Reshaping a minibinder against a bacterial DUF4304 protein

The surface our binder covered was a patchwork of loops, a few strands and a short helical stretch, with acidic side chains lying among aromatic ones. It belonged to a bacterial DUF4304 domain-containing protein, and the sequence used may be just one domain of it.

The target: MLERVFQELRAIGMEPRIVDFPGFSISGQAIVLDIDVKHGRFKDKTVTLALSFQEDAYPEYPPHFVHFKSSISTPIATRHSTHDFEGENWSAYSLPPSDFWDGLKSSEKNMRTYYQRHLLRVLARL

The starting binder, 91 residues long: QETLAELLERLVEAKGPGSITYRDEEDVLEVKKEKDLVFVYAFNGGKLLEVEYNLEEAKDFVRYVRVIERKGRSLKILLRSVAYMHRLQNN

Nothing here was measured: the structures were computed, and every effect on binding came from a model's assessment of the interface.

At the start, the binder presented its second and third helices to the target. The second ran past the target's loop residues Gln54 to Tyr61 and reached Ser98, Asp99 and Asp102. The third lay against the target's Phe24 to Ile26, Gln54, Glu55 and Phe65. A script chose the mutations, and each design was built on, and compared with, the best one so far, which I'll call the incumbent.

Design 1. We began with N54P and M85E, and predicted affinity rose sharply. In the binder's third helix, Met85 had packed against the target's Phe65, whereas Glu85 hydrogen-bonded to the target's His80. Position 54, on a strand, had no steady target contact before or after. A carboxylate suits a histidine partner, so that bond was a plausible source of the gain, though the proline could have helped through the fold. Both mutations were carried forward.

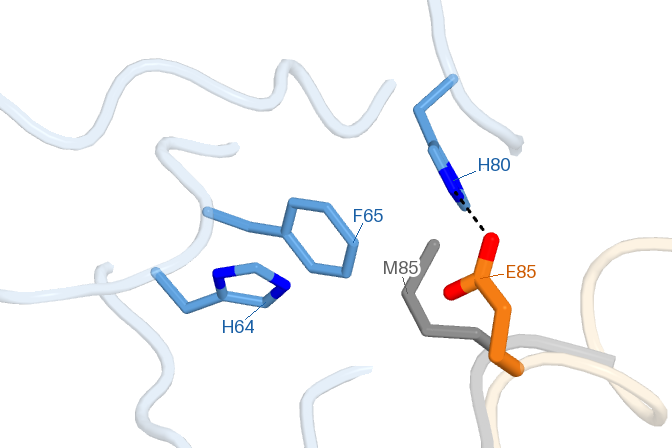
M85E near the target's His64, Phe65 and His80, with the old side chain gray, the new one orange and target residues blue. These views use one predicted model apiece and draw its polar contacts as dashes; a bond that most other predictions lack is treated as absent in the text.

Design 2. With Y64R and R73I, the modelled interaction got much weaker. The binder's Tyr64, in the second helix, had rested against the target's Gln54, Glu55, Ala57 and Tyr61 and hydrogen-bonded to the backbone of Glu55. Arg73, in the following loop, had paired with the target's Asp56. The design had no reliable pose, so I could only infer that losing the ring, the ion pair or both was costly.

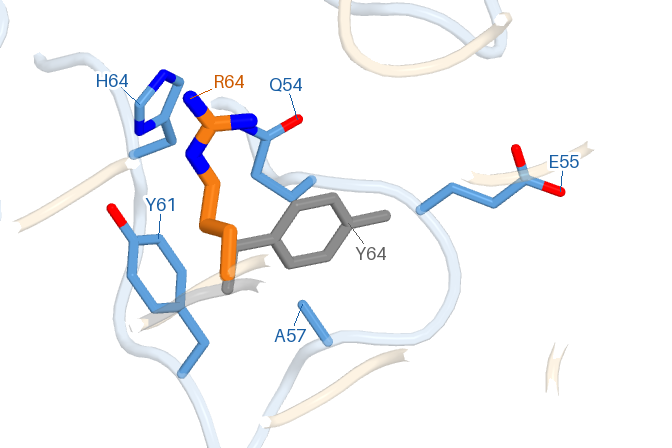
Y64R laid onto the incumbent's pose, by the target's Gln54, Glu55, Ala57 and Tyr61.

Design 3. Y64E, again with R73I, gave a large predicted loss. The model could not place this binder with confidence either. Glutamate lacked tyrosine's broad packing face and would have brought negative charge near the target's Glu55. Since this design and the previous one shared R73I, neither isolated position 64.

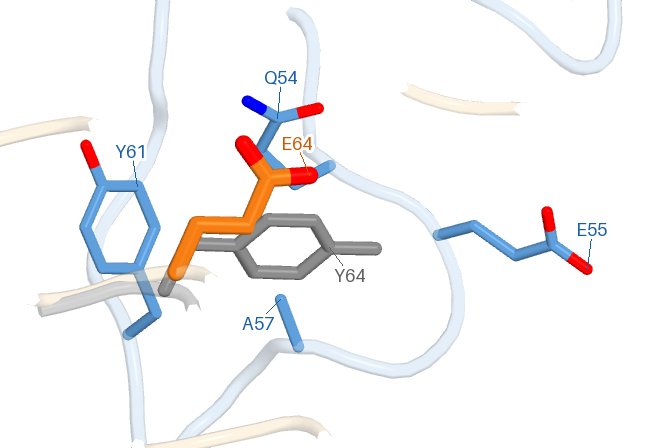
Y64E on the incumbent's pose, beside the target's Gln54, Glu55, Ala57 and Tyr61.

Design 4. Next came D60P, Y84M and L88M, and predicted affinity fell steeply. In the incumbent, Asp60 hydrogen-bonded to the target's Ser98, Tyr84 to the backbone of its Ser25, and Leu88 packed against its Phe65 and His80. No dependable pose remained. Proline may have distorted the second helix, and methionine could not replace the tyrosine's hydroxyl.

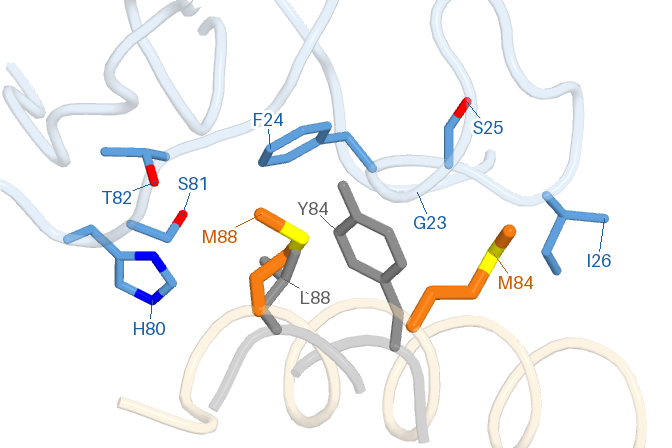
Y84M and L88M, with the target's Gly23 to Ile26 and His80 to Thr82.

Design 5. Under D60S, R63H and E85I, predicted affinity decreased. The binder's Arg63, in the second helix, had formed salt bridges with the target's Asp99 and Asp102; His63 instead packed against Tyr61, Ser98, Trp101 and Asp102 and hydrogen-bonded to Ser98. Ser60 made a backbone hydrogen bond with the target's Tyr61 but lost the Pro96 and Ser98 contacts. Ile85 gave up the His80 bond for packing on Phe65, much like the original methionine, which may have undone the earlier gain.

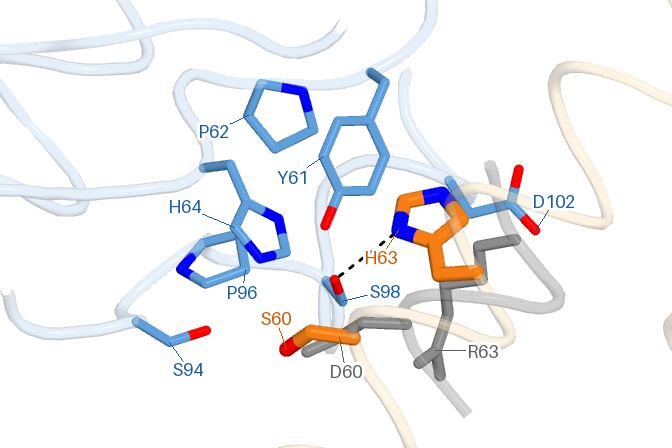
R63H and D60S near the target's Tyr61, Pro96, Ser98 and Asp102.

Design 6. R73K with E85V made the modelled interaction far weaker. The binder's Arg73 had paired with the target's Asp56, and Glu85 with its His80; now the placement was uncertain. Lysine kept the charge, while valine could not make the hydrogen bond and is poor at forming helices. That made valine the likelier culprit, without clearing lysine.

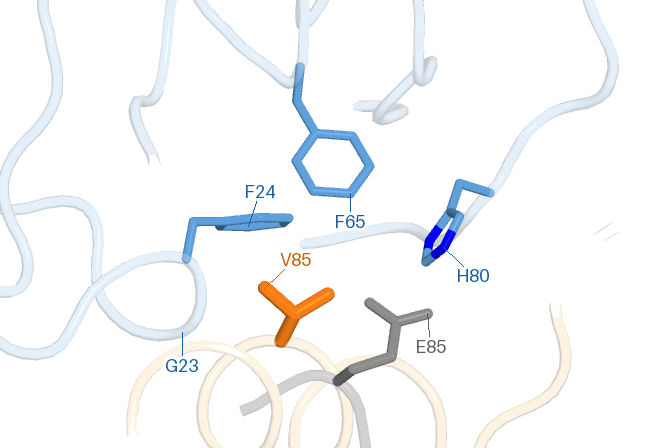
E85V alongside the target's Phe24, Phe65 and His80.

Design 7. For R87E and L88F, the result was a large predicted loss. Late in the third helix, Arg87 had only grazed the target's Pro22 and Ser25, while Leu88 sat against its Phe65 and His80. No trustworthy complex emerged. The bigger ring may have crowded that spot, or the charge reversal may have suited this acidic target poorly.

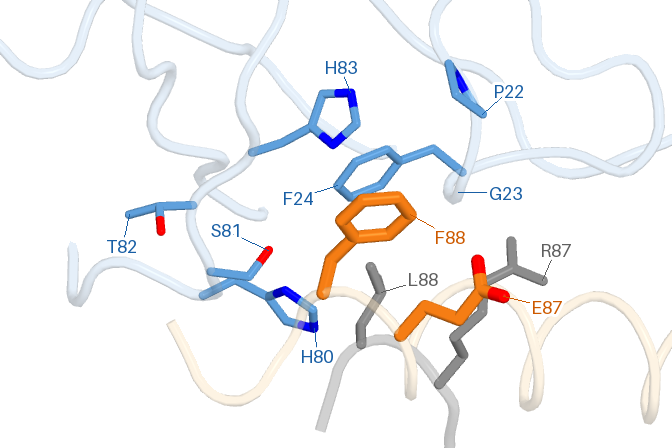
L88F and R87E facing the target's Pro22 to Phe24 and His80 to His83.

Design 8. R63E and S81T came together, and predicted affinity dropped a long way. The model found no convincing pose. Glutamate in place of the binder's Arg63 would have faced the target's Asp99 and Asp102, presumably turning attraction into repulsion. Threonine kept a hydroxyl, but its extra methyl may have disturbed the hydrogen bond from Ser81, in the third helix, to the target's Gln54.

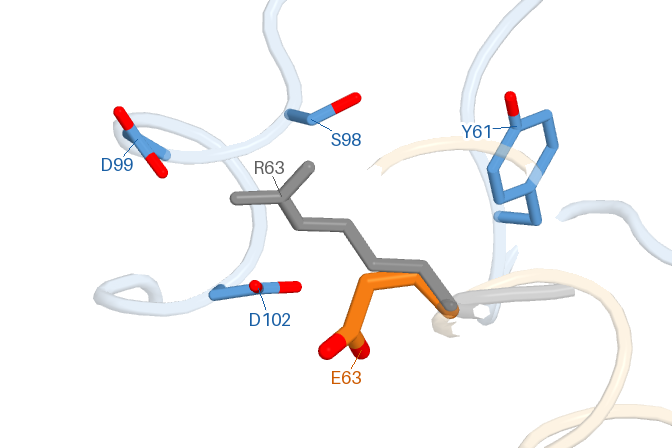
R63E laid onto the incumbent's pose, near the target's Tyr61, Ser98, Asp99 and Asp102.

Design 9. With R63Q, Y64L and Y84E, predicted affinity decreased greatly. The binder gave up Arg63's salt bridges along with the two rings that had lain against the target's Tyr61 loop and its Ser25 and Ile26. Lost packing was a reasonable explanation, but with no secure pose I could not apportion the effect.

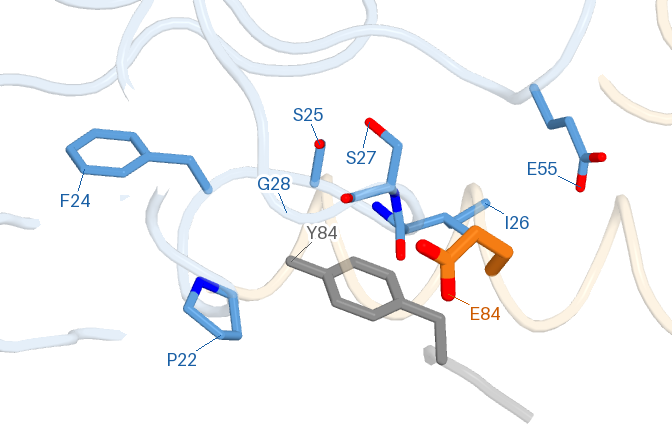
Y84E on the incumbent's pose, with the target's Phe24 to Gly28 and Glu55.

Design 10. D60Y plus K71N left the modelled interaction much weaker. Lys71, at the end of the binder's second helix, had bridged the target's Asp56 and Glu60 and hydrogen-bonded to the Asp56 backbone. Short, neutral asparagine was unlikely to do all that, and tyrosine may have been too bulky where Asp60 had met the target's Pro96 and Ser98. The docking was unresolved.

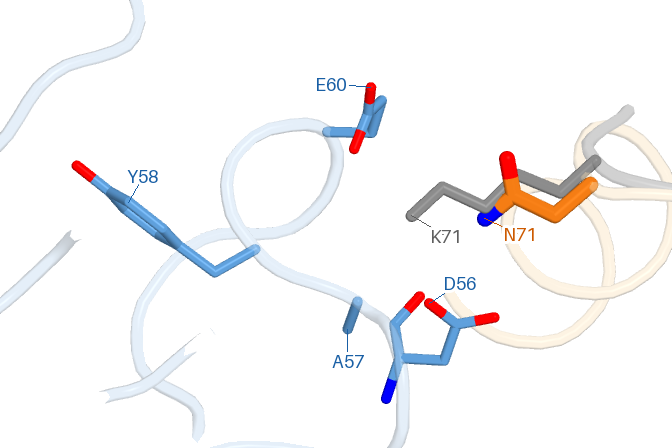
K71N laid onto the incumbent's pose, beside the target's Asp56, Ala57, Tyr58 and Glu60.

Design 11. We then saw R73H and E85P, and a heavy predicted loss. Histidine, shorter and mostly neutral, was a poor stand-in for arginine opposite the target's Asp56. Proline removed the group that bonded to the target's His80 and probably strained the third helix. Again, the binder had no well-defined position.

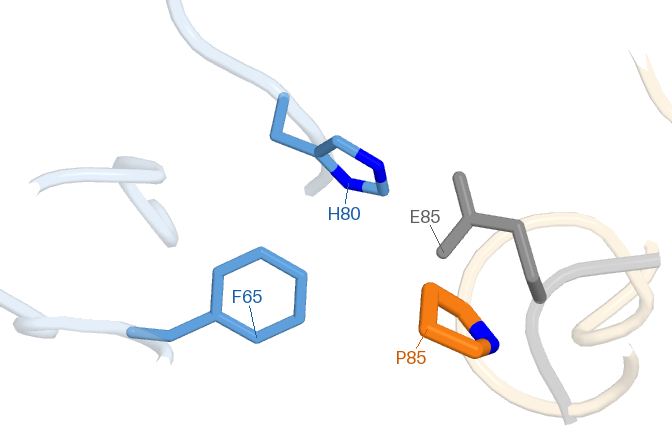
E85P on the incumbent's pose, near the target's Phe65 and His80.

Design 12. D60I, Y64A and L88S sent predicted affinity far down. Isoleucine could not repeat Asp60's hydrogen bond to the target's Ser98, while alanine and serine took away most of the bulk that had met its Tyr61 and Phe65. The model settled on no pose, perhaps because both helices lost support at once.

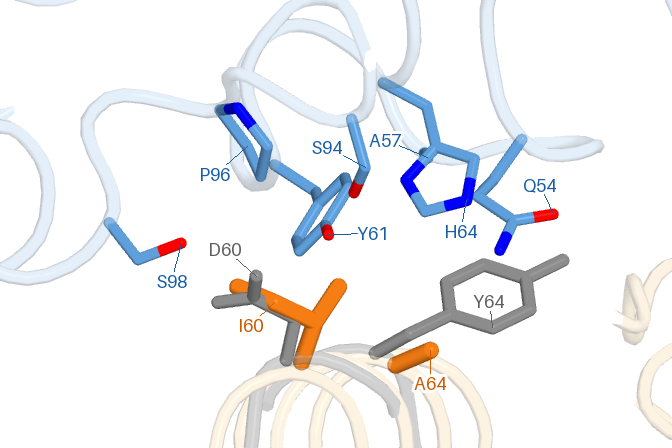
Y64A and D60I on the incumbent's pose, among the target's Gln54, Ala57, Tyr61, Pro96 and Ser98.

Design 13. With E85Q and R87W, predicted affinity fell markedly. Yet the binder's Gln85 still hydrogen-bonded to the target's His80, and Trp87 packed against its Pro22, Gly23 and His83, where arginine had hardly reached the surface. The contacts did not explain this result. The charge at either position may have mattered.

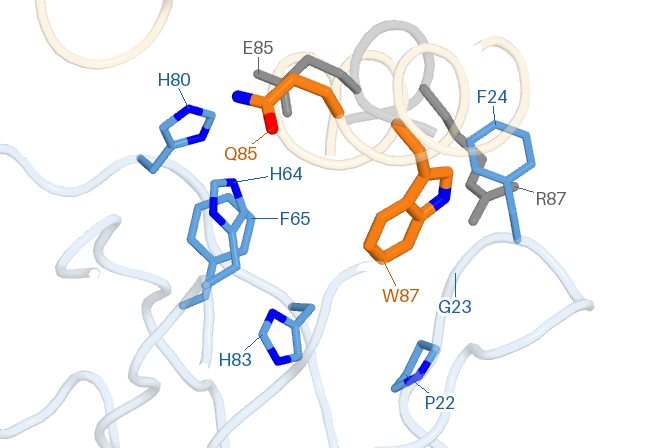
E85Q and R87W, with the target's Pro22, Gly23, Phe65, His80 and His83.

Design 14. With E50R and R63N, predicted affinity increased. The binder's Asn63 gave up arginine's salt bridges and hydrogen-bonded to the target's Ser98 and Asp99. Meanwhile the binder's Arg66 picked up Asp102, and its Val67 gained packing on Tyr61. Position 50, on a strand, stayed clear of the target, though its new positive charge may have helped from a distance. Evidently Arg63 was replaceable, perhaps because a neighbor could supply the charge. This became the incumbent.

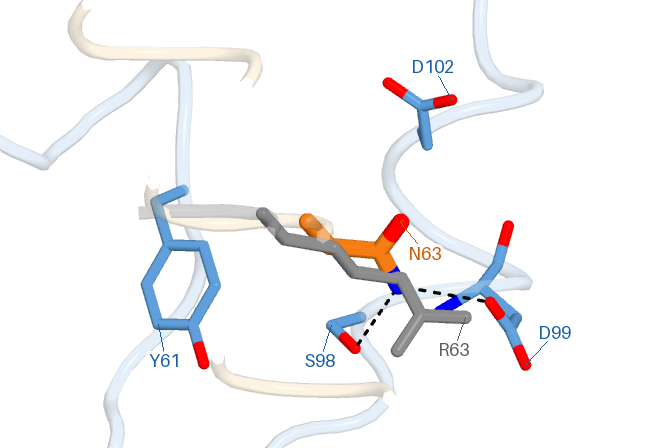
R63N beside the target's Tyr61, Ser98, Asp99 and Asp102.

Design 15. V28I, F43Y and Y84H produced a large predicted loss. The binder adopted a different pose: Tyr84 had packed on the target's Phe24 and Ser25 and bonded to their backbone, but His84 lay by Pro97, Phe100 and His118. The two strand positions, 28 and 43, had no steady target contact, so any effect of theirs was presumably indirect. Nothing singled out the histidine as the cause.

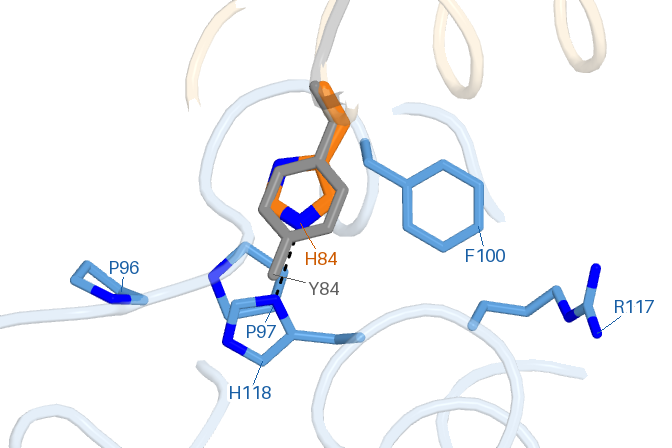
Y84H with the old binder laid onto the new pose, near the target's Pro97, Phe100 and His118.

Design 16. After F39Y and I68M, the modelled interaction was far weaker. The binder's Phe39, on a strand, had made no lasting target contact, and Ile68, in the second helix, had only brushed the target's Glu55 and Asp56. Those contacts could not account for the lack of a credible pose; the binder's own packing may have been disturbed.

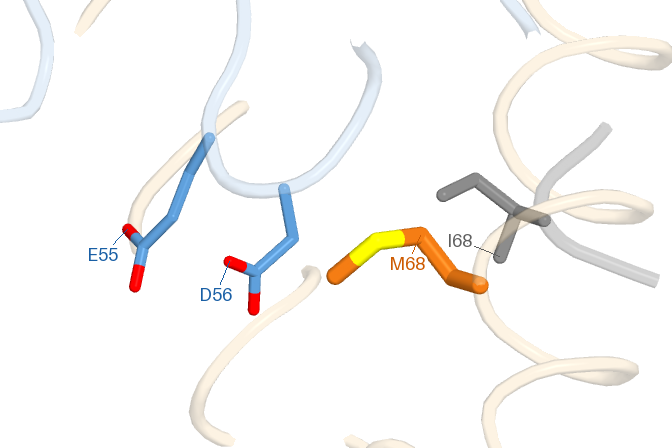
I68M next to the target's Glu55 and Asp56.

Design 17. V67A and I77V brought a steep decrease in predicted affinity. The binder's Ala67 still touched the target's Glu60 but no longer reached Tyr61, while Val77 kept the contact with Glu55. Elsewhere, Ser81 lost its bond to the target's Gln54, and the binder's Arg70 came close to the like-charged target residue Lys109. Trimming these side chains may have let the helices shift.

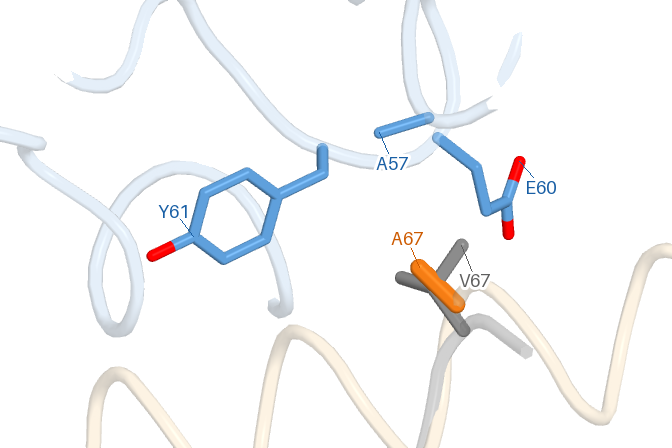
V67A against the target's Ala57, Glu60 and Tyr61.

Design 18. E9R, E30I and Y84H gave a predicted gain. Arg9, in the binder's first helix, formed a salt bridge with the target's Asp99, where glutamate had made no steady contact. Position 30, on a strand, remained away from the target. His84 packed on the target's Phe24, Ser25 and Ile26 and kept the backbone bond to Phe24, though not to Ser25. So histidine could fit here, suggesting that design 15's outcome depended on its companion mutations. The new salt bridge was an appealing explanation for the gain, but was not isolated. All three mutations were kept.

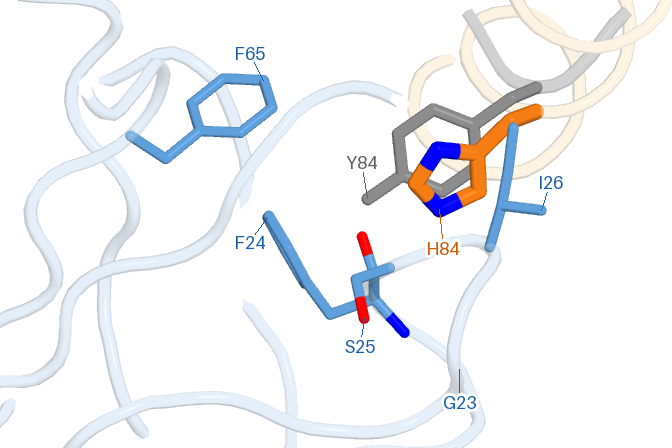
Y84H with the target's Gly23 to Ile26 and Phe65.

Design 18 was the best overall, with a confidently modelled interface and predicted affinity far above the start. It carried E9R, E30I, E50R, N54P, R63N, Y84H and M85E.

Its sequence: QETLAELLRRLVEAKGPGSITYRDEEDVLIVKKEKDLVFVYAFNGGKLLRVEYPLEEAKDFVNYVRVIERKGRSLKILLRSVAHEHRLQNN

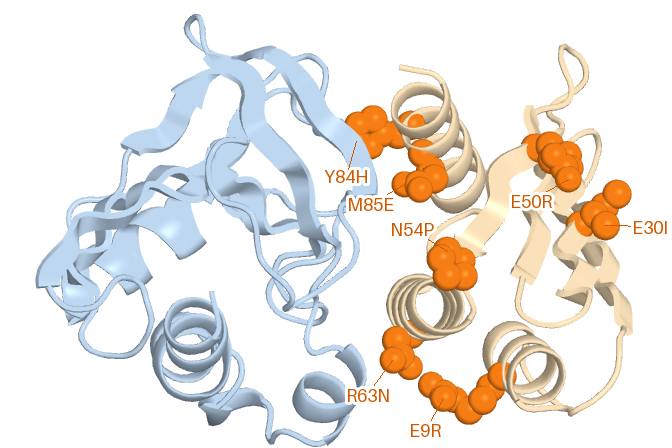
The whole final complex, with the target pale blue, the binder pale orange and side chains that differ from the start as orange spheres.

So what did this target want? Mutations always came in groups, which left each preference an inference. The predictions favored positive charge facing the target's acids: the binder's Lys71 and Arg73 at Asp56, Arg80 at Glu55, Arg66 at Asp102 and Arg9 at Asp99. They favored packing by the binder's Tyr64 and Val67 on the target's Tyr61 loop, Ile77 on Glu55, and Leu88 on Phe24, Phe65 and His80, with a hydrogen-bonding ring, tyrosine or histidine, at 84 against the Phe24 loop. Around these, they favored specific polar partners: the binder's Asp60 and Asn63 for Ser98, Ser81 for Gln54, and Glu85 for His80.

The things to avoid, as the predictions had it, were prolines within the two contacting helices, acids facing the target's acids, smaller side chains at the binder's 64, 67 and 77, and hydrophobic residues at 85. Even conservative swaps away from the interface called for caution, since they turned up in designs with large predicted losses.